The starting design was a nanobody of 117 residues, set against a largely loop-built surface of a Hedgehog/Intein (Hint) domain-containing protein from Sulfitobacter sp. JL08. All structures and binding effects described here are computed estimates that only experiment could confirm.

Target sequence: MDAGTRIEIAKGWRSAGQLCAGDLVHTLDGGLVPVLTARSRQMPRYACDLWFIPQGALNNCDAVRITSAQSLLISHSMCYALFGTPDVLVQARAMAGFRGITSGAGLAATHLVELAFEQEEVIFAQSGTLLHCPAASGKSDGFFRTLSYGEARALLTLMSGNHYAPDLAA

Starting nanobody: QVQLQESGGGLVEAGGSLRLSCLGSGLTSDLIAMGWFRQAPGKEREFVASIWLLDGYTNYADSVKGRFTISRDNAKNTVYLQMSSLKPEDTAVYYCAGRVVYRGRVWGQGTQVTVSS

This is the structural model for those sequences.
């Protein structure tokens, strides 16, 4: 994620670039969990594609800048019917055009941060955007369901609210 | 709270079979997935298999694919690990684990599996 991304901590928010090993971060399933590793890298201009989540697209109060490989947790009522879970992981690369989400080459030098925990966690970014963070071991624990590109596109199409208003009363 | 209870561990000869069970109890409405992890002496705990309770979607570690089968019985709130073609390297304490949405992971006490050559 971009180092300027604000991450929810015990008392407010801190930029991802200011987080260190041992810092407590609010997680979706685990409450306050210490960061195990925080890896920073500087990416020169044009070195990577960045994905832009505009304000409000994913419950965020400010734009989120992430890499194409960043997984986000998506919660939707149809996830139970389609995938047997209330939430799923979707990679940023699958989200093009959904709610104004776009990609482009990094026009300026970019400071990227990767956070890892003892186990896979989901953290809160720019208020309500849900970012997946891996285990520091790199091992999946199989408790987050990652959608394929095709599954993700199908879900996002349903969430876009086609030409019909399915339940005007509810 | 969700509680997990493992059973079915024991001593078995190489090439043999064993079936582990994990019973979920308590407030299980937010328990969405269950699975098995194992820890051999001097090693890190490793993922073995998981199952999603609503649709039965399964995942396996490469080391156990084709030998182990995870299954569920939702009427009994129970998940099973059928272990076949057991090898001495499968010797470990096997832990049942579950994901409870907004509550984190719940862990059982573990059950010993010993595979003799």
């Amino acid at each position: 994620m971009d180092a300027g991304t604000r991450i929810e901590i015990a008392k407010g928010w801190r930029s991802a670039g200011q987080l260190c090993a041992g810092d407590l971060v609010h997680t979706l399933d685990g409450g306050l969990v210490p960061v195990l590793t925080a890896r920073s890298r500087q990416m020169p201009r044009y070195a990577c594609d960045l994905w832009f989540i505009p304000q409000g697209a994913l419950n965020n109060c400010d734009a989120v800048r992430i890499t194409s490989a960043q997984s986000l947790l998506i919660s939707h009522s149809m996830c139970y019917a389609l995938f047997g879970t209330p939430d799923v992981l979707v990679q940023a690369r699958a989200m093009a055009g959904f709610r104004g989400i776009t990609s482009g080459a990094g026009l300026a030098a970019t400071h990227l941060v990767e956070l890892a925990f003892e186990q896979e966690e989901v953290i809160f970014a720019q208020s309500g955007t849900l970012l997946h963070c891996p285990a520091a071991s790199g091992k999946s624990d199989g408790f987050f369901r990652t959608l394929s590109y095709g599954e993700a596109r199908a879900l996002l199409t349903l969430m876009s609210g086609n030409h019909y208003a399915p339940d005007l009363a509810a | 709270q969700v509680q997990l209870q493992e059973s079915g561990g024991g001593l078995v000869e190489a090439g043999g079979s064993l079936r582990l069970s994990c019973l979920g109890s308590g407030l299980t409405s937010d328990l969405i997935a269950m699975g098995w992890f194992r820890q051999a002496p001097g090693k890190e705990r490793e993922f073995v298999a998981s199952i999603w309770l609503l649709d039965g979607y399964t995942n396996y570690a490469d080391s156990v694919k084709g030998r182990f089968t995870i299954s569920r019985d939702n009427a009994k709130n129970t998940v099973y690990l059928q272990m076949s073609s057991l090898k001495p390297e499968d010797t470990a304490v096997y832990y049942c684990a579950g994901r409870v949405v907004y509550r984190g992971r719940v862990w059982g006490q573990g059950t010993q599996v010993t595979v003799s050559s």

Numbering runs sequentially along each chain and follows no antibody scheme. The interface centred on target F143, which was surrounded by binder A33, F37, S50, W52, A97, R99 and R105. Salt bridges flanked this cluster, joining binder R99 to target D29 and D87, binder R105 to target D141, and binder D55 to target R145. Each variant was made from the template, the best design up to that point.

The first mutation was A to M at position 33, in CDR1, where alanine rested against target F143. Its predicted effect on binding, relative to the starting design, was a large improvement, and the variant became the template. Methionine kept that contact, while binder W107 reached the same ring and binder R105 paired with target E121. Binder I32 and S50 loosened their hold. A longer, flexible nonpolar chain probably filled the space beside the ring better than a methyl group.

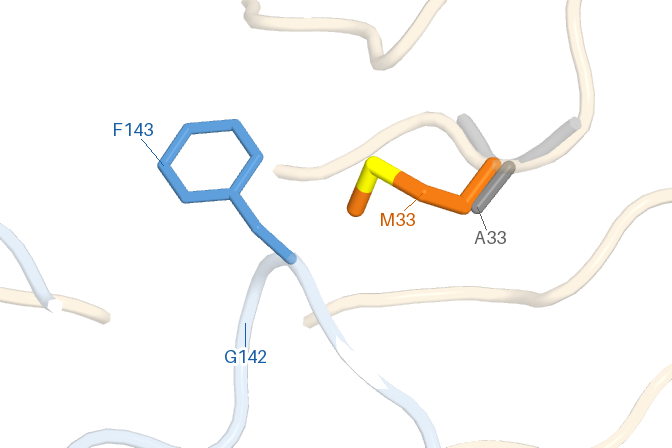
A to M at position 33, with the old side chain in gray, the new one in orange, and target G142 and F143 in blue. In every panel, a dashed line is a polar contact in that particular model; the text follows the consensus of the predictions, so the two can differ.

The next variant combined S to G at position 50 with N to W at position 59, both in CDR2. Serine had grazed target D141 and G142, and asparagine only D141. With this pair included, the binder was predicted to underperform the template. W59 lay against target G142, while G50 made no lasting contact. Either a more flexible backbone or the bulky indole could have been responsible.

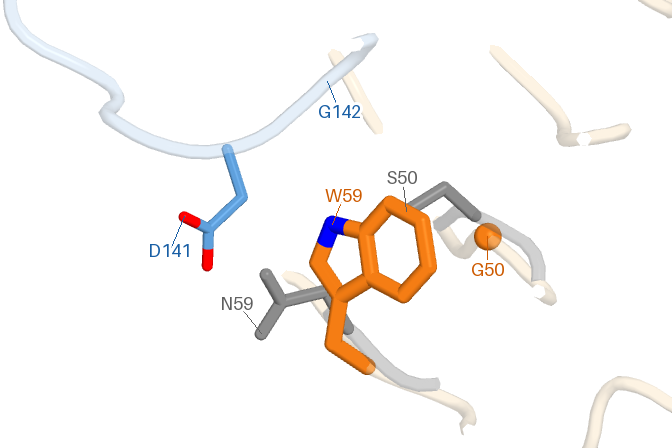
S to G at position 50 and N to W at position 59, beside target D141 and G142.

L to E at position 54, in CDR2, came with R to N at position 99, in CDR3. Leucine had leaned on target Y80 and G84. Arginine, besides its salt bridges, had lain against target F143 and F144 and hydrogen-bonded to the F143 backbone. This variant was expected to bind far more weakly than the template, and it could not be placed reliably on the target. Losing the arginine's charge and reach was a plausible cause, although a carboxylate in place of leucine may also have contributed.

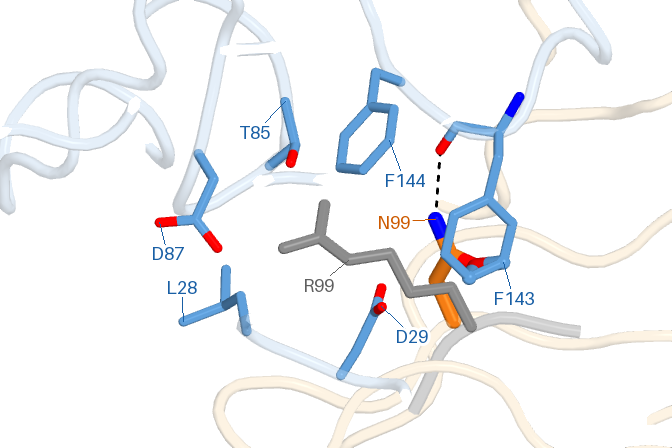
R to N at position 99, among target D29, D87, F143 and F144.

Y to G at position 57 removed a CDR2 ring that lay against target R145. In the model, the mutation appeared inconsequential for binding, and the template stayed. Glycine only brushed R145, and binder E44 gained a contact with target L36. The ring seemed to contribute little.

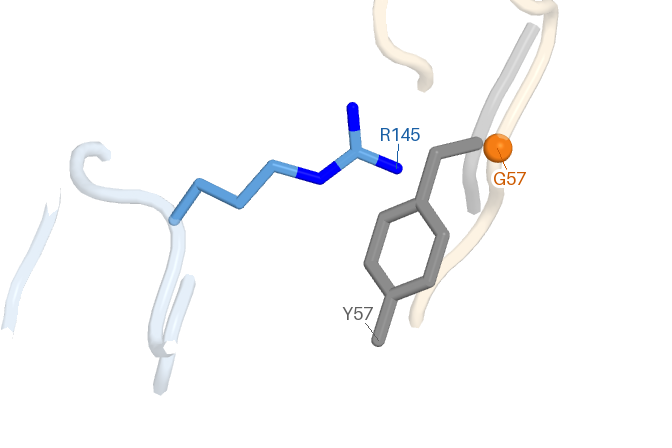
Y to G at position 57, beside target R145.

Y to K at position 57 replaced the same ring with a positive side chain next to target R145. Predicted binding strength seemed level with that of the template, which was retained. Lysine still lay along the arginine, perhaps because its flexible chain could keep the like charges apart.

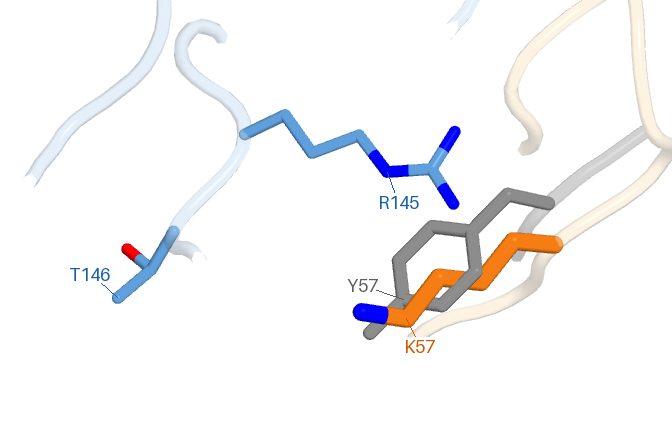
Y to K at position 57, near target R145 and T146.

M to F at position 33 exchanged the methionine touching target F143 for an aromatic residue. With phenylalanine introduced, the computed affinity fell below the template's. The new ring touched both G142 and F143 of the target, so wider contact did not mean a better fit. A rigid ring probably adapted to this space less well than methionine.

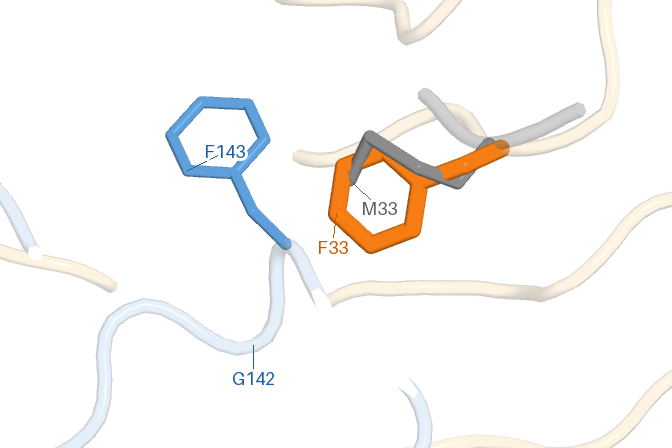
M to F at position 33, beside target G142 and F143.

S to L at position 50 enlarged a residue that skimmed target D141 and G142. Its modelled effect was to reduce binding relative to the template. Leucine settled against target G142, but binder F47 lost its own contact there, suggesting that the added bulk crowded a useful framework neighbour.

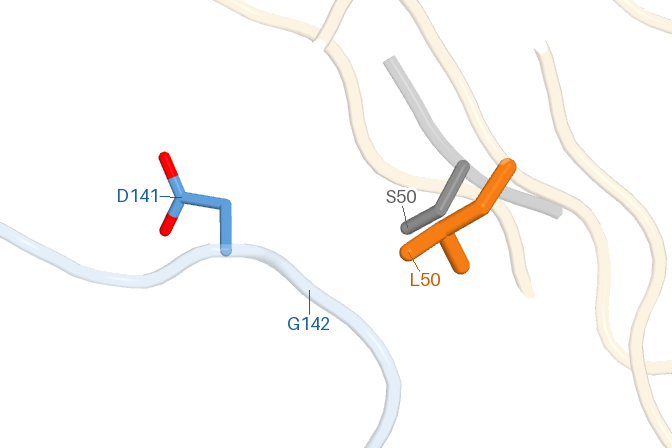
S to L at position 50, beside target D141 and G142.

I to L at position 32, in CDR1, reshaped a side chain in only glancing contact with target Y80, G84, T85 and P86. With leucine included, the binder was predicted to outbind the template, and the mutation was carried forward with M33. L32 rested on target P86, which binder V101 released, and binder R103 met target L28. Since the two amino acids are isomers, the gain probably came from shape, with the branch moved farther from the backbone.

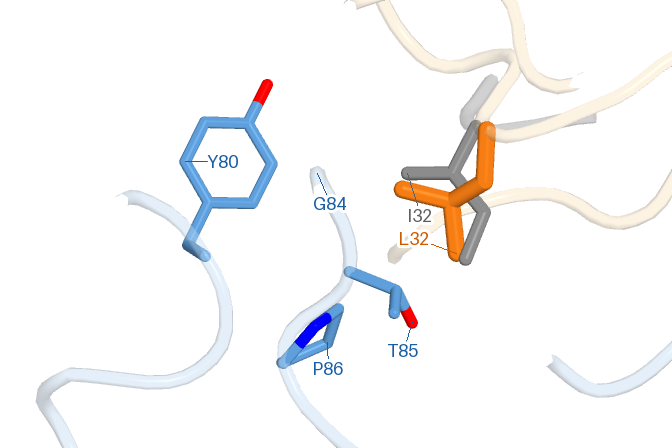
I to L at position 32, near target Y80, G84, T85 and P86.

W to F at position 52, in CDR2, was paired with R to K at position 105, in CDR3. Tryptophan had touched target T85, F143, F144 and R145. Arginine had bridged to target D29 and E121, touched F143 and hydrogen-bonded to the E120 backbone. The variant was expected to bind about as tightly as the template, and it was not adopted. F52 gave up target F143 and K105 gave up target D29, but each kept its other partners, and binder S50 regained a hydrogen bond to the target G142 backbone. Preserving aromatic character and positive charge may have sufficed, though opposing effects could also have cancelled.

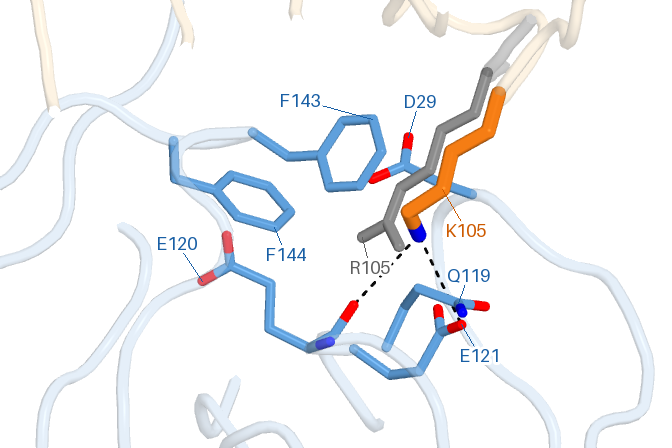
R to K at position 105, among target D29, E120, E121 and F143.

G to Y at position 104 put a large side chain on a CDR3 residue that scarcely met target D29. The mutation appeared immaterial to predicted binding and was left behind. Tyrosine engaged D29 no more closely, so its ring apparently found nothing to hold.

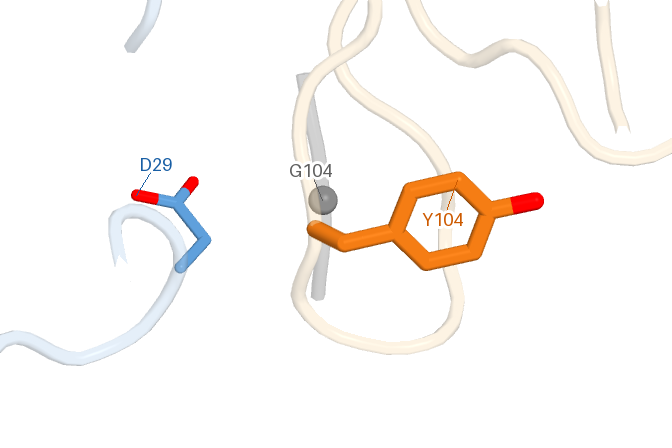
G to Y at position 104, near target D29.

Y to Q at position 57 accompanied A to S at position 97, at the base of CDR3. The old residues had touched target R145 and F143, respectively. Computed binding strength seemed far lower than for the template. Glutamine hydrogen-bonded to target R145, but serine made no stable contact, and binder F37 also lost target F143. Given the earlier tolerance at position 57, a hydroxyl in the nonpolar cluster was the likelier cause, although the serine was not tested alone.

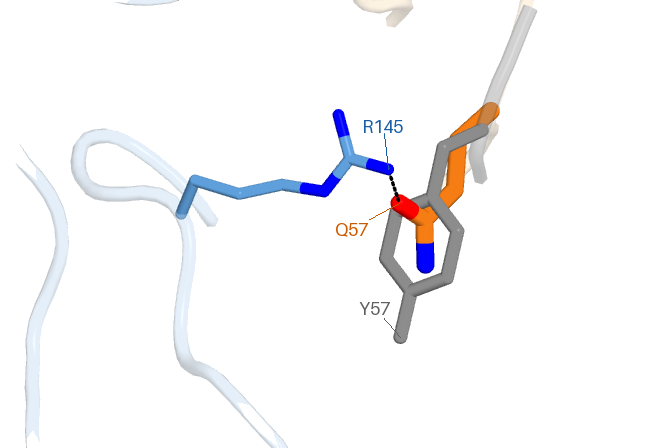
Y to Q at position 57, beside target R145.

A to Y at position 97 replaced the methyl group against target F143 with a phenolic side chain. With tyrosine introduced, predicted affinity dropped below the template's. Y97 touched F143, but binder M33 no longer did. The large ring probably displaced the methionine from a favorable position.

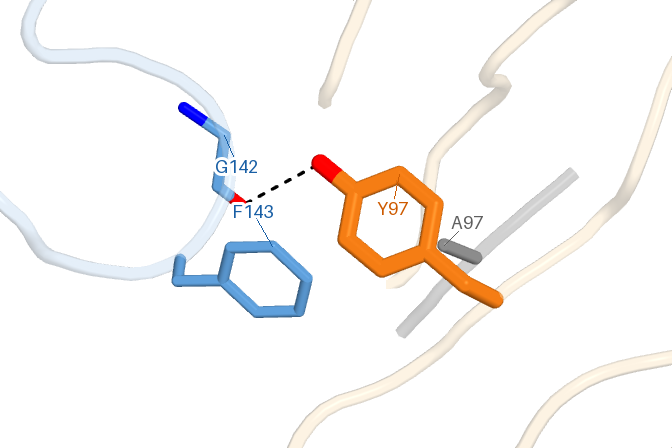
A to Y at position 97, beside target G142 and F143.

M to E at position 33 offered target F143 a charged neighbour in place of methionine. The predicted effect was a sharp reduction in binding relative to the template. No dependable bound arrangement emerged, so contacts could not explain the result. The two side chains are similar in length, which suggested that the cost lay in burying a carboxylate against a nonpolar ring.

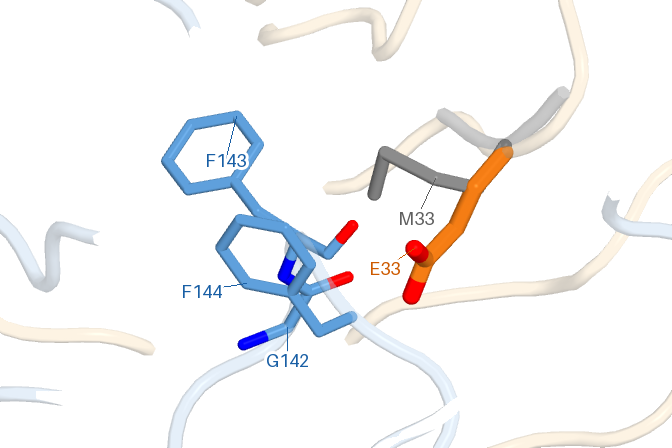
M to E at position 33, laid onto the template's pose beside target G142, F143 and F144.

R to W at position 99 replaced the arginine that paired with target D29 and D87 and lay against F143 and F144. As long as it carried tryptophan there, the binder was predicted to fall far short of the template. Its placement on the target was uncertain. An indole offers ample nonpolar surface, but presumably could not make up for the salt bridges.

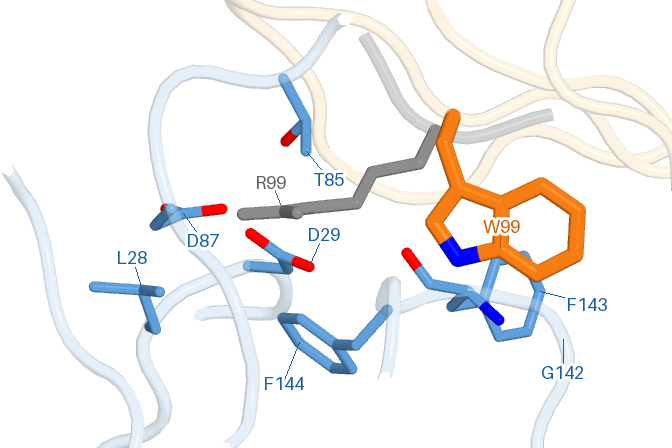
R to W at position 99, laid onto the template's pose among target D29, D87, F143 and F144.

R to Y at position 99 presented the same acidic and aromatic target residues with a smaller, hydroxyl-bearing ring. This variant was expected to bind far more weakly than the template, and again its position was unresolved. Every uncharged replacement here had fared poorly, pointing to a need for arginine's charge, its shape, or both.

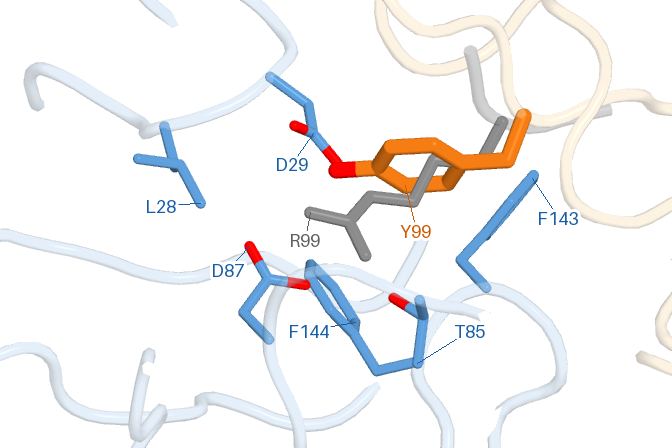
R to Y at position 99, laid onto the template's pose among target D29, D87, F143 and F144.

W to F at position 52 was then combined with G to P at position 104. Tryptophan had spanned target T85 and F143 through R145, while glycine had grazed target D29. The pair appeared beneficial to predicted binding, and the variant replaced the template. F52 kept all those contacts except F143, and P104 remained at the edge of D29. Binder F37 gained contact with target D141, binder Y102 with target L28, and binder S50 hydrogen-bonded to the target G142 backbone. Binder R103 released target L28, and binder R105 released target E120 and E121. Proline may have stiffened CDR3, and the smaller ring may have let its neighbours settle, but neither mutation was tested alone.

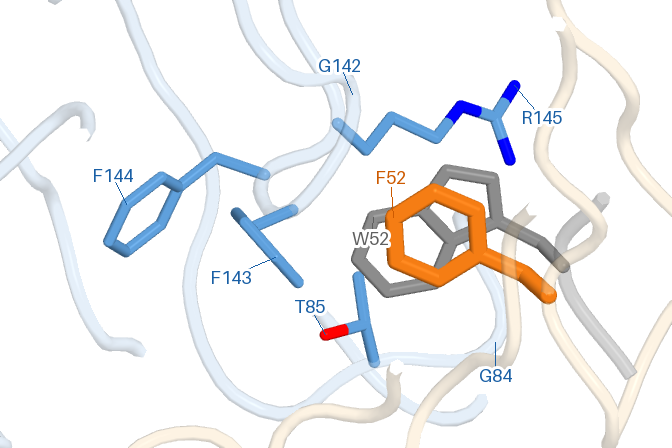
W to F at position 52, among target T85, F143, F144 and R145.

This variant, carrying L32, M33, F52 and P104, was the best overall. It was predicted to bind far better than the starting design, with a confidently modelled interface.

Final nanobody: QVQLQESGGGLVEAGGSLRLSCLGSGLTSDLLMMGWFRQAPGKEREFVASIFLLDGYTNYADSVKGRFTISRDNAKNTVYLQMSSLKPEDTAVYYCAGRVVYRPRVWGQGTQVTVSS

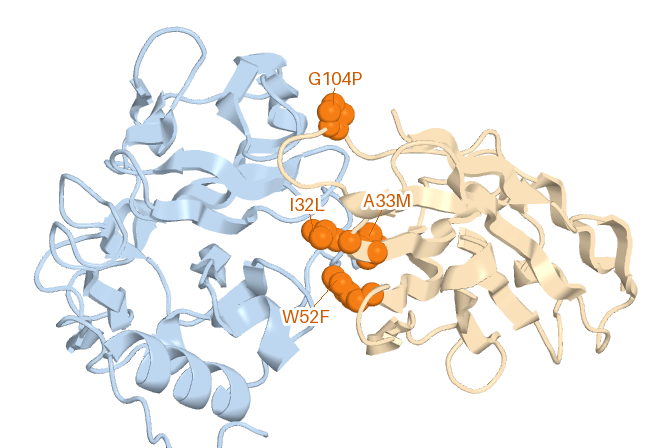
The final complex, with the target in pale blue, the binder in pale orange, and side chains that differ from the start as orange spheres.

The predictions favored, above all, a well-fitted nonpolar enclosure for target F143, built from binder M33, F37, A97 and W107 and bordered by R99 and R105. Position 33 did best with flexible methionine and position 97 with small alanine. Arginine at position 99 served both the target's acids, D29 and D87, and its rings, F143 and F144. Around this core, the favored binder had leucine at 32 against target P86, serine at 50 beside target G142, and an aromatic residue at 52, while positions 57 and 104 tolerated quite different side chains. The changes to avoid, by these predictions, were a negative charge or rigid ring at 33, added bulk at 50 or 97, probably polarity at 97, and loss of the arginine at 99.